# Designing an antibody Fv against GroES

The target was the bacterial co-chaperonin GroES: MSLNIKPLGDRVVVEAAAAEEKTASGIIIPDTAKEKPQVGTIVAVGPGRAADTGTVIAPTVKVGDKVLYGKYAGTETSYEGKEYLIMRESDIYAVL

The starting antibody Fv had this sequence: VH: QVQLQQSGPGLVKPSGTLSLTCAVSGASISSNNVYSWVRQSPGRGLEWIGGIYHNGNSNYSPSLKSRVTMSVDQPKNQFSLHLTSVTAADTAVYYCARSTPLSAYWGQGTLVTVSS VL: DIQLTQSPSSLSVSVGDRVTITCRASQAIGDDLAWYQQKPGKAPKLLLYAADRLQSGVPSRFSGSGSGTDFTLTISSLQPEDFATYYCQHGLHKQFFGGGTKVEIK

Computed backbone of the complex, before any changes:
Amino acid sequence: MSLNIKPLGDRVVVEAAAAEEKTASGIIIPDTAKEKPQVGTIVAVGPGRAADTGTVIAPTVKVGDKVLYGKYAGTETSYEGKEYLIMRESDIYAVL
Amino acid sequence: QVQLQQSGPGLVKPSGTLSLTCAVSGASISSNNVYSWVRQSPGRGLEWIGGIYHNGNSNYSPSLKSRVTMSVDQPKNQFSLHLTSVTAADTAVYYCARSTPLSAYWGQGTLVTVSS
Amino acid sequence: DIQLTQSPSSLSVSVGDRVTITCRASQAIGDDLAWYQQKPGKAPKLLLYAADRLQSGVPSRFSGSGSGTDFTLTISSLQPEDFATYYCQHGLHKQFFGGGTKVEIK
């Protein structure tokens, strides 16, 4: 995917996966399920956070990674008719 | 600027089928949203009818499930509601909506009256 | 299924009043609760999500609190444009609405 958004610092751009309504068994998981993370794909990555020493701490995620992130993480933004989430790397729970 | 524009007849005969369409502009129908219909009558407040995803998978309110179908037309960027066997109890303002965990956009509403 | 019970069903208030509206869920729903404002003839407008997070463009006089089963919407100093009906709502994939609270002048 080619994307012209260049996040700054420790920010990343995520494309959310399809909204899931079923588990592997085909049963719909209730919205009451506690702390359900979301799945998405990294589509852009910032240069990294500047440390106190001036050294840039590179991000641990890369474009193409599938990630888990918090249900309410990030800020929704539109770019060229497509919607993305911009979040900090600390909002990413795991790489899958 | 995501906008939802509703269309469809405002008068339906009893036993007939209520059919409404919601056109999405400012964004494509996408896999990260739920596309829903909600209705409102004075005696019932806001009542969720159901939701559909970009791939056609759907969830319907249990009380309406036997009479409701929804569809999505990705090329036309539209989704639709069909409610069969209507009675006067189905008279309401019908809203379409587009939701994520962070946001919701609503159509303008369509008053549908079920009357001979 | 989850039932959301709002109280009060209506209230009469003056500009400048502090308004408190409650929503009780029939079972624990974490923080998955939204608040909507609806004016006559208009679609509902999302005010808050995740119990206490303000939607962009919503004035800071609106605030939310609660988790589990008991939730509150507060308007710290009511303005003339705040006379409306307020709904709580739970869920994304299956949605549940409270019965509404009508906030009226006087």
């Amino acid at each position: 995917m080619s994307l012209n958004i260049k996040p700054l610092g420790d920010r990343v751009v995520v494309e959310a996966a399809a909204a899931e309504e079923k588990t592997a068994s085909g049963i719909i998981i209730p919205d009451t399920a506690k702390e359900k993370p979301q799945v998405g794909t990294i589509v852009a990555v910032g240069p990294g956070r500047a440390a106190d020493t001036g050294t840039v701490i590179a991000p641990t995620v890369k474009v193409g990674d599938k990630v888990l992130y918090g249900k309410y993480a990030g800020t929704e933004t539109s770019y060229e008719g497509k919607e993305y989430l911009i979040m900090r790397e600390s909002d990413i729970y795991a790489v899958l | 600027q995501v906008q939802l524009q509703q269309s469809g007849p405002g008068l339906v005969k009893p036993s007939g089928t209520l059919s409404l369409t919601c056109a999405v502009s400012g964004a494509s129908i996408s896999s990260n949203n739920v596309y829903s219909w909600v209705r409102q009558s004075p005696g019932r407040g806001l009542e969720w009818i159901g939701g559909i995803y970009h791939n056609g998978n759907s969830n319907y309110s249990p009380s309406l499930k036997s009479r409701v179908t929804m569809s999505v037309d990705q090329p036309k960027n539209q989704f639709s509601l069909h409610l069969t066997s209507v009675t006067a109890a189905d008279t309401a303002v019908y809203y379409c909506a587009r939701s994520t965990p962070l946001s919701a956009y609503w159509g303008q509403g369509t008053l549908v009256t079920v009357s001979s | 299924d989850i039932q959301l019970t709002q109280s009060p069903s209506s209230l009469s208030v003056s500009v400048g009043d502090r308004v408190t509206i409650t929503c009780r869920a029939s079972q624990a729903i974490g923080d998955d609760l939204a608040w909507y404002q609806q004016k006559p003839g208009k679609a509902p407008k999302l005010l808050l999500y995740a119990a206490d997070r303000l939607q962009s463009g919503v004035p800071s006089r609106f605030s939310g609190s609660g988790s589990g089963t008991d939730f509150t919407l507060t308007i710290s100093s009511l303005q003339p444009e705040d006379f409306a009906t307020y709904y709580c709502q739970h869920g994304l994939h299956k949605q549940f609405f409270g019965g509404g609270t009508k906030v009226e002048i006087k």

All structures and binding outcomes here are computed predictions of the interface, with no experiment behind them.

## HC loops beside Glu20 and Glu83

The first candidate changed HC Asn57 to Lys, in CDR-H2. (HC and LC mark the antibody's heavy and light chains, each numbered sequentially; unmarked residues belong to GroES.) The asparagine had no assignable partner, because the starting antibody could not be placed reliably on the target. The mutation boosted predicted binding, and this candidate became the template. HC Lys57 lay against Glu20 in a target loop. No salt bridge appeared, but a long, positive side chain plausibly suited this acidic neighbor.

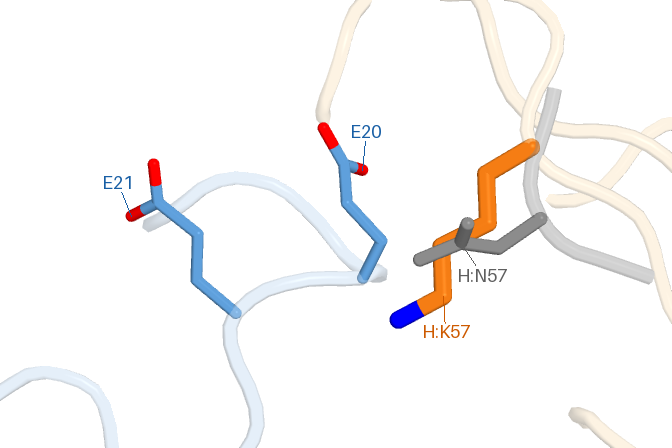
HC Asn57 to Lys near GroES Glu20 and Glu21, with the old side chain gray, the new one orange and target residues blue. Each close-up shows one of several predicted models, with close polar atoms joined by dashes; the text follows the consensus of the predictions, so the two can differ.

Next came HC Asn32 to Tyr and HC Asn33 to Phe, in CDR-H1. HC Asn32 had grazed Ala16, Ala17, Ala19 and Glu83, while HC Asn33 hydrogen-bonded to Glu83. The variant was predicted to bind more strongly than the template and replaced it. HC Tyr32 rested on the strand residues Ala16, Glu76 and Glu83 and hydrogen-bonded to Glu76, and HC Phe33 leaned on Glu83. Together the rings probably covered enough surface to outweigh a lost salt bridge between HC Arg98 and Glu83.

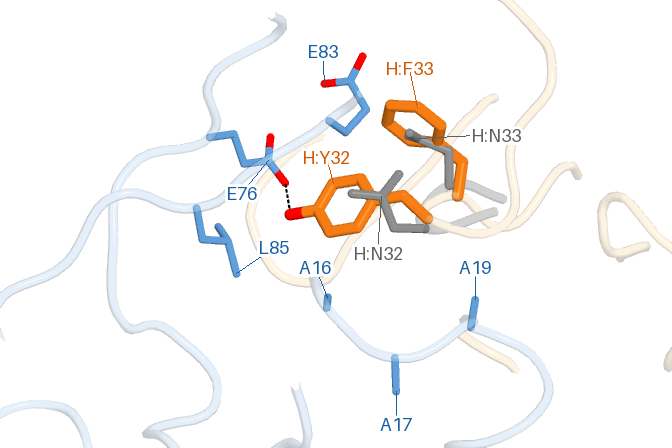
HC Asn32 to Tyr and HC Asn33 to Phe, with GroES Ala16, Glu76 and Glu83.

## CDR-H3 and CDR-H1 across the loops and strands

In CDR-H3, HC Pro101 to Leu was paired with HC Ser103 to Lys. The proline had sat against Lys71 and Tyr72, and the serine had hydrogen-bonded to Glu76. This binder fell far short of the template in predicted binding, and no dependable pose emerged. Losing proline's rigidity may have reshaped the loop, or lysine may have been too long for the serine's place, despite its complementary charge.

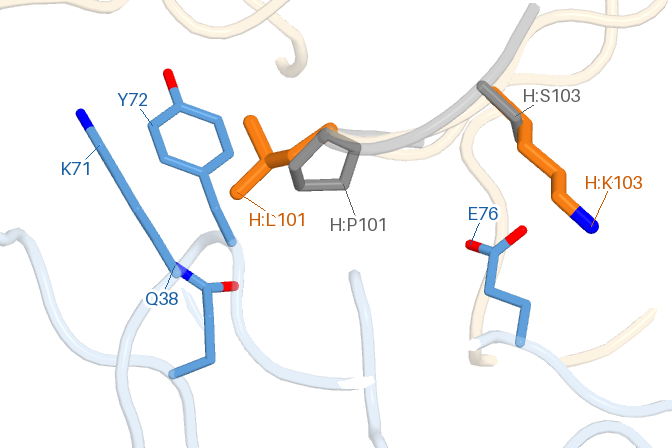
HC Pro101 to Leu and HC Ser103 to Lys, with GroES Lys71, Tyr72 and Glu76.

Another candidate combined HC Ser31 to Leu with LC Leu92 to Phe, in CDR-L3. HC Ser31 had touched Ala18 and formed a backbone-to-backbone hydrogen bond with Ala19, while LC Leu92 had a backbone hydrogen bond to the target's Asp31. The pair severely impaired predicted binding and left the antibody's position uncertain. Both replacements were larger, so either could have crowded a close backbone approach.

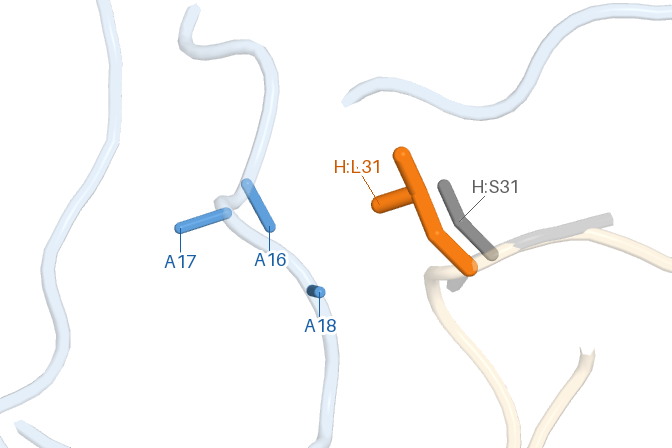
HC Ser31 to Leu, with GroES Ala16, Ala17 and Ala18.

HC Ser31 to Pro then changed that same serine, beside Ala18 and Ala19, on its own. The variant was expected to bind about as strongly as the template, which stayed in place. Proline preserved both the Ala18 contact and the backbone bond to Ala19. Since proline has no backbone NH, that bond presumably used its carbonyl, and the serine hydroxyl appeared dispensable.

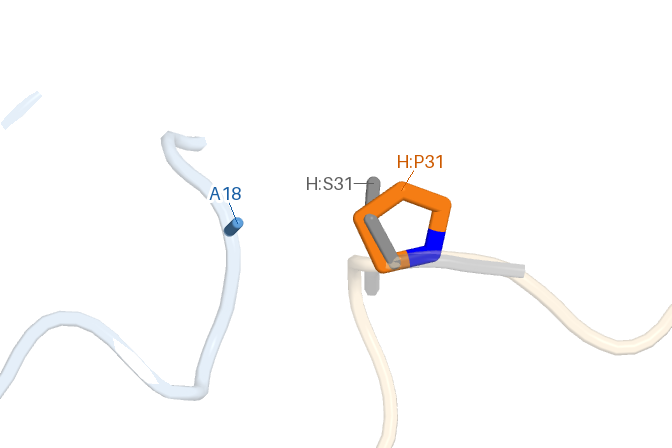
HC Ser31 to Pro, beside GroES Ala18.

HC Tyr32 to Phe was tried with HC Tyr53 to Ser. The former tyrosine had covered Ala16, Glu76 and Glu83, with a hydrogen bond to Glu76; the latter, in CDR-H2, had lain over Ala19 and Glu20. In the prediction, this binder greatly underperformed the template and could not be placed with confidence. One mutation removed a bonding hydroxyl and the other a whole ring, so either could have been responsible.

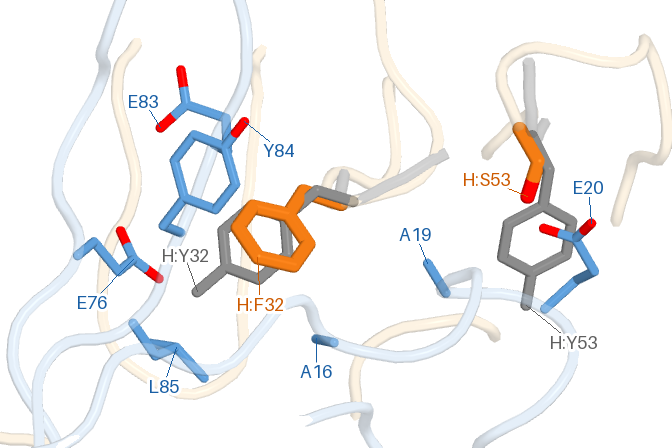
HC Tyr32 to Phe and HC Tyr53 to Ser, with GroES Ala16, Ala19, Glu20, Glu76 and Glu83.

## HC contacts and the LC edge

The next mutations were HC Asn55 to Tyr and LC Ala28 to Thr. The asparagine had hydrogen-bonded to Glu20, and the alanine, in CDR-L1, had only brushed Thr32. Swapped into the template, they sharply weakened predicted binding, and the pose became unreliable. A bulky ring may have been unable to reproduce the short amide's bond to Glu20, though the threonine could also have contributed.

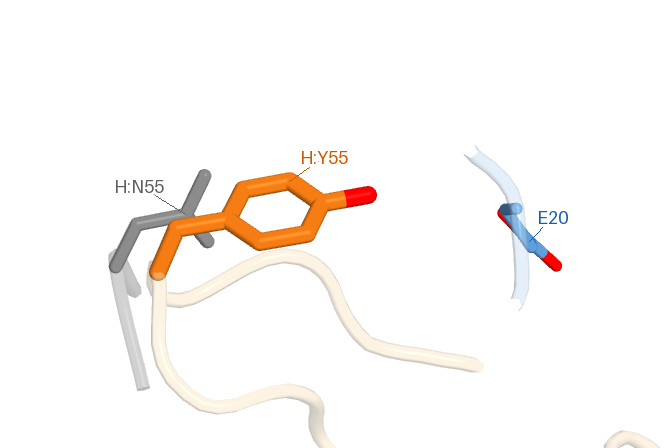
HC Asn55 to Tyr, beside GroES Glu20.

HC Tyr32 to Asn restored the starting residue at the Ala16, Glu76 and Glu83 patch, and came with LC Asp31 to Asn, where the aspartate had rested against Lys34. Modelled binding was much weaker than the template's. HC Asn32 bonded to the Glu83 backbone but no longer reached Glu76, and LC Asn31 only skimmed Lys34 and Tyr72. HC Arg98 regained its salt bridge with Glu83, and HC Ser28 gained a backbone bond with Gly81. These apparently could not make up for losing the ring, the negative charge near Lys34, or both.

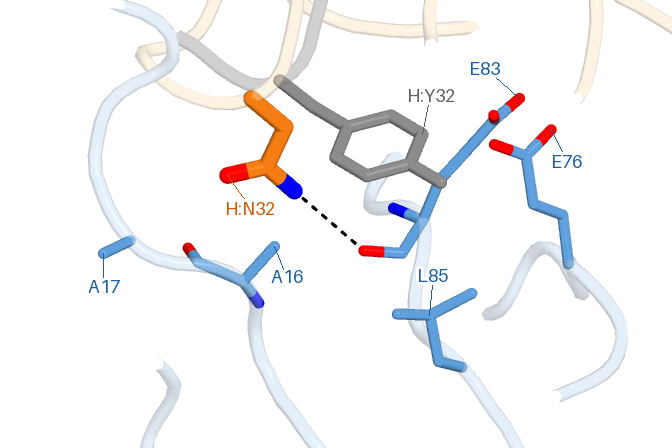
HC Tyr32 to Asn, with GroES Ala16, Glu76 and Glu83.

HC Ser31 to Thr, at the Ala18 and Ala19 contact, was combined with LC Ile29 to Pro, where the isoleucine had no consistent target partner. This binder was predicted to underperform the template. Threonine kept the serine's interactions and the proline made no lasting contact, so the contacts did not explain the decline. Proline might have disturbed the shape of CDR-L1.

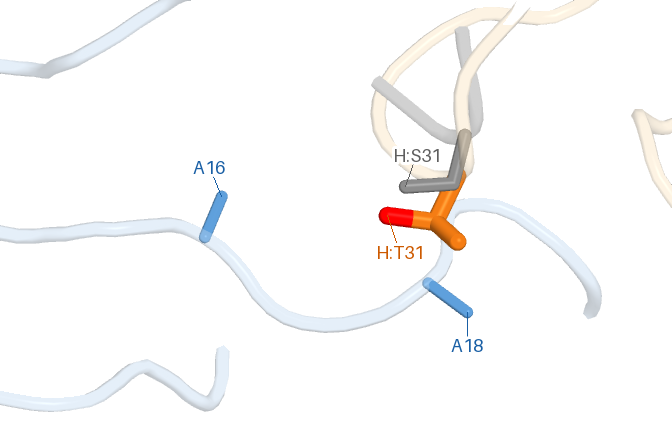
HC Ser31 to Thr, with GroES Ala16 and Ala18.

## Side chains facing Glu76 and Ala18

HC Tyr32 to His accompanied HC Leu102 to Glu. Both original residues had contacted Glu76, the tyrosine also covering Ala16 and Glu83 and the leucine touching Tyr72. The change badly impaired computed binding and gave no trustworthy pose. A new carboxylate beside Glu76 would likely be repelled, and the shorter histidine may have missed the tyrosine's hydrogen bond.

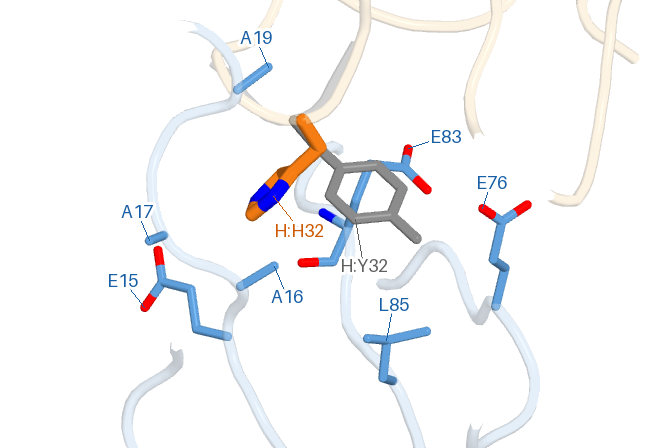
HC Tyr32 to His, overlaid on the template's pose, with GroES Ala16, Glu76 and Glu83.

HC Ser31 to Asp was then paired with LC Asp31 to Asn, altering the residues next to Ala18 and Lys34, respectively. The variant was predicted to bind far less strongly than the template, with its placement unresolved. A charge may have been unwelcome against the nonpolar Ala18. However, both candidates carrying LC Asn31 had now fared very poorly, which also cast suspicion on neutralizing that position.

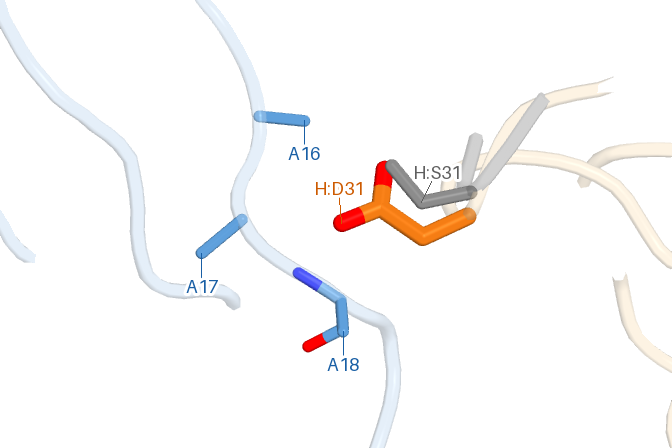
HC Ser31 to Asp, with GroES Ala16, Ala17 and Ala18.

Back in CDR-H3, HC Leu102 to Gly and HC Ser103 to Tyr replaced the leucine lying on Tyr72 and Glu76 and the serine bonded to Glu76. This binder trailed far behind the template in predicted binding and had no convincing pose. Glycine probably left a gap and loosened the loop, while tyrosine may have been too large for the serine's spot.

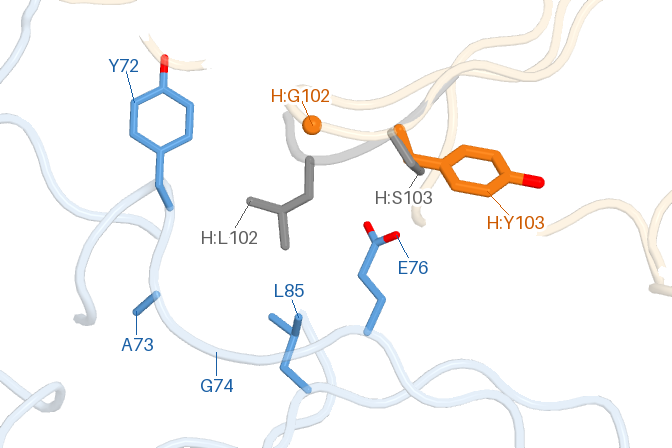
HC Leu102 to Gly and HC Ser103 to Tyr, overlaid on the template's pose, with GroES Tyr72 and Glu76.

## Around Lys82, Lys71 and Tyr72

The following candidate carried HC Ser30 to Asp and HC Thr100 to Ser. HC Ser30 had made only glancing contact with Glu83, whereas HC Thr100 had pressed against Glu76 and hydrogen-bonded to it. The mutations improved predicted binding, making this the new template. HC Asp30 formed a salt bridge with Lys82, lay against Glu83 and bonded to its backbone. HC Ser100 kept the Glu76 bond but lost the packing. Elsewhere, HC Ser28 met Gly81 and LC Arg53 met Tyr72. The aspartate seemed the likelier source of the gain, although it was not tested alone.

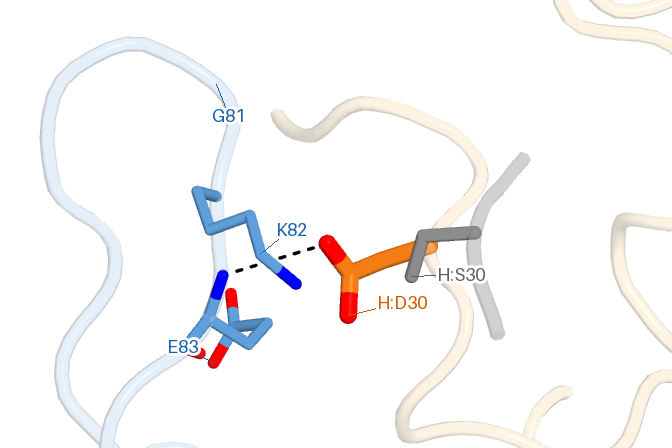
HC Ser30 to Asp, with GroES Gly81, Lys82 and Glu83.

HC Ser31 to Pro returned, this time with LC Leu92 to Asp. The serine still contacted Ala18 and Ala19, while the leucine had no stable partner in this template. The variant was predicted to bind more strongly and took over as the template. Proline again kept the serine's contacts, and LC Asp92 formed a salt bridge with Lys71. Nearby, LC Asp31 bonded to the Glu35 backbone, and LC Asp32 gained a salt bridge with Lys36 and a hydrogen bond to Tyr72. Packing was lost between HC Ser28 and Gly81, LC Arg53 and Tyr72, and LC His93 and Ala19. Because proline alone had been neutral on an earlier template, the new charge pairing was the more probable cause.

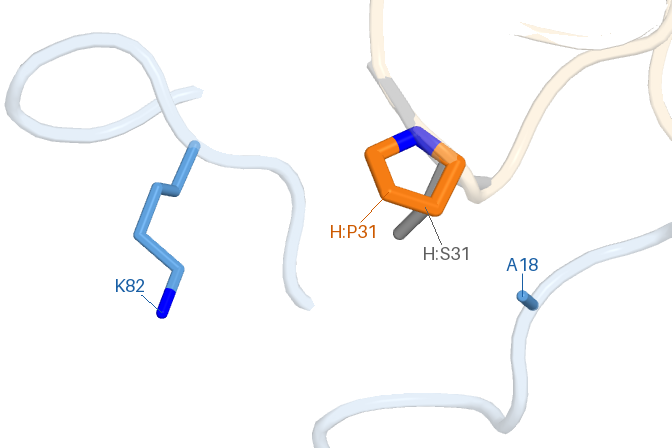
HC Ser31 to Pro, with GroES Ala18 and Lys82.

HC Phe33 to Asn was tested with HC Leu102 to Phe. The phenylalanine had leaned on Glu83, and the leucine on Tyr72 and Glu76. This binder was predicted to underperform the template by a wide margin and was set aside. HC Phe102 kept the leucine's partners and added Leu85, but HC Asn33 only grazed Ala19. HC Asp30 lost its hold on Glu83, and HC Tyr32 lost its bond to Glu76. HC Phe33 may have been supporting CDR-H1, or the new ring may have displaced its neighbors.

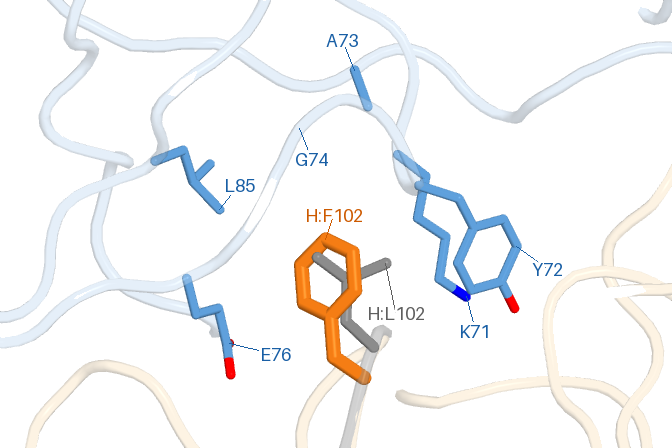
HC Leu102 to Phe, with GroES Tyr72, Glu76 and Leu85.

## The whole interface

The best design was the template that introduced LC Asp92: VH: QVQLQQSGPGLVKPSGTLSLTCAVSGASIDPYFVYSWVRQSPGRGLEWIGGIYHNGKSNYSPSLKSRVTMSVDQPKNQFSLHLTSVTAADTAVYYCARSSPLSAYWGQGTLVTVSS VL: DIQLTQSPSSLSVSVGDRVTITCRASQAIGDDLAWYQQKPGKAPKLLLYAADRLQSGVPSRFSGSGSGTDFTLTISSLQPEDFATYYCQHGDHKQFFGGGTKVEIK

It also carried HC Asp30, HC Pro31, HC Tyr32, HC Phe33, HC Lys57 and HC Ser100. Its predicted binding was far better than that of the starting antibody, and its interface was modelled with confidence.

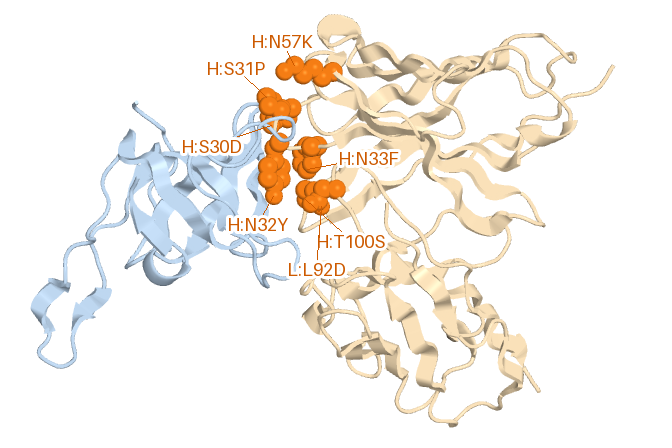
The final complex, with GroES pale blue, the antibody pale orange and side chains that differ from the start as orange spheres.

On the strands bearing Glu76 and Glu83, the predictions favored aromatic cover from HC Tyr32 and HC Phe33, with small hydroxyl side chains at HC 100 and 103 joining the tyrosine in bonding to Glu76. HC Asp30 held the Glu83 backbone, although its Lys82 salt bridge was absent from the final model. The loop from Ala18 to Glu20 suited a compact serine or proline at HC 31, a ring at HC 53, and polar or positive partners in HC His54, HC Asn55 and HC Lys57.

On the basic side, the predictions favored aspartates at LC 31, 32 and 92, facing Lys34, Lys36 and Lys71. Tyr72 was surrounded by HC Pro101, HC Leu102, LC Tyr49 and LC Ala50, while LC Arg53 paired with Glu35.

The changes to avoid were removing the CDR-H1 rings, enlarging HC 31, 55 or 103 with long or bulky groups, replacing HC Pro101 or HC Leu102, and neutralizing LC Asp31. All were tested in pairs, so the predictions argued against those combinations more firmly than against any single mutation.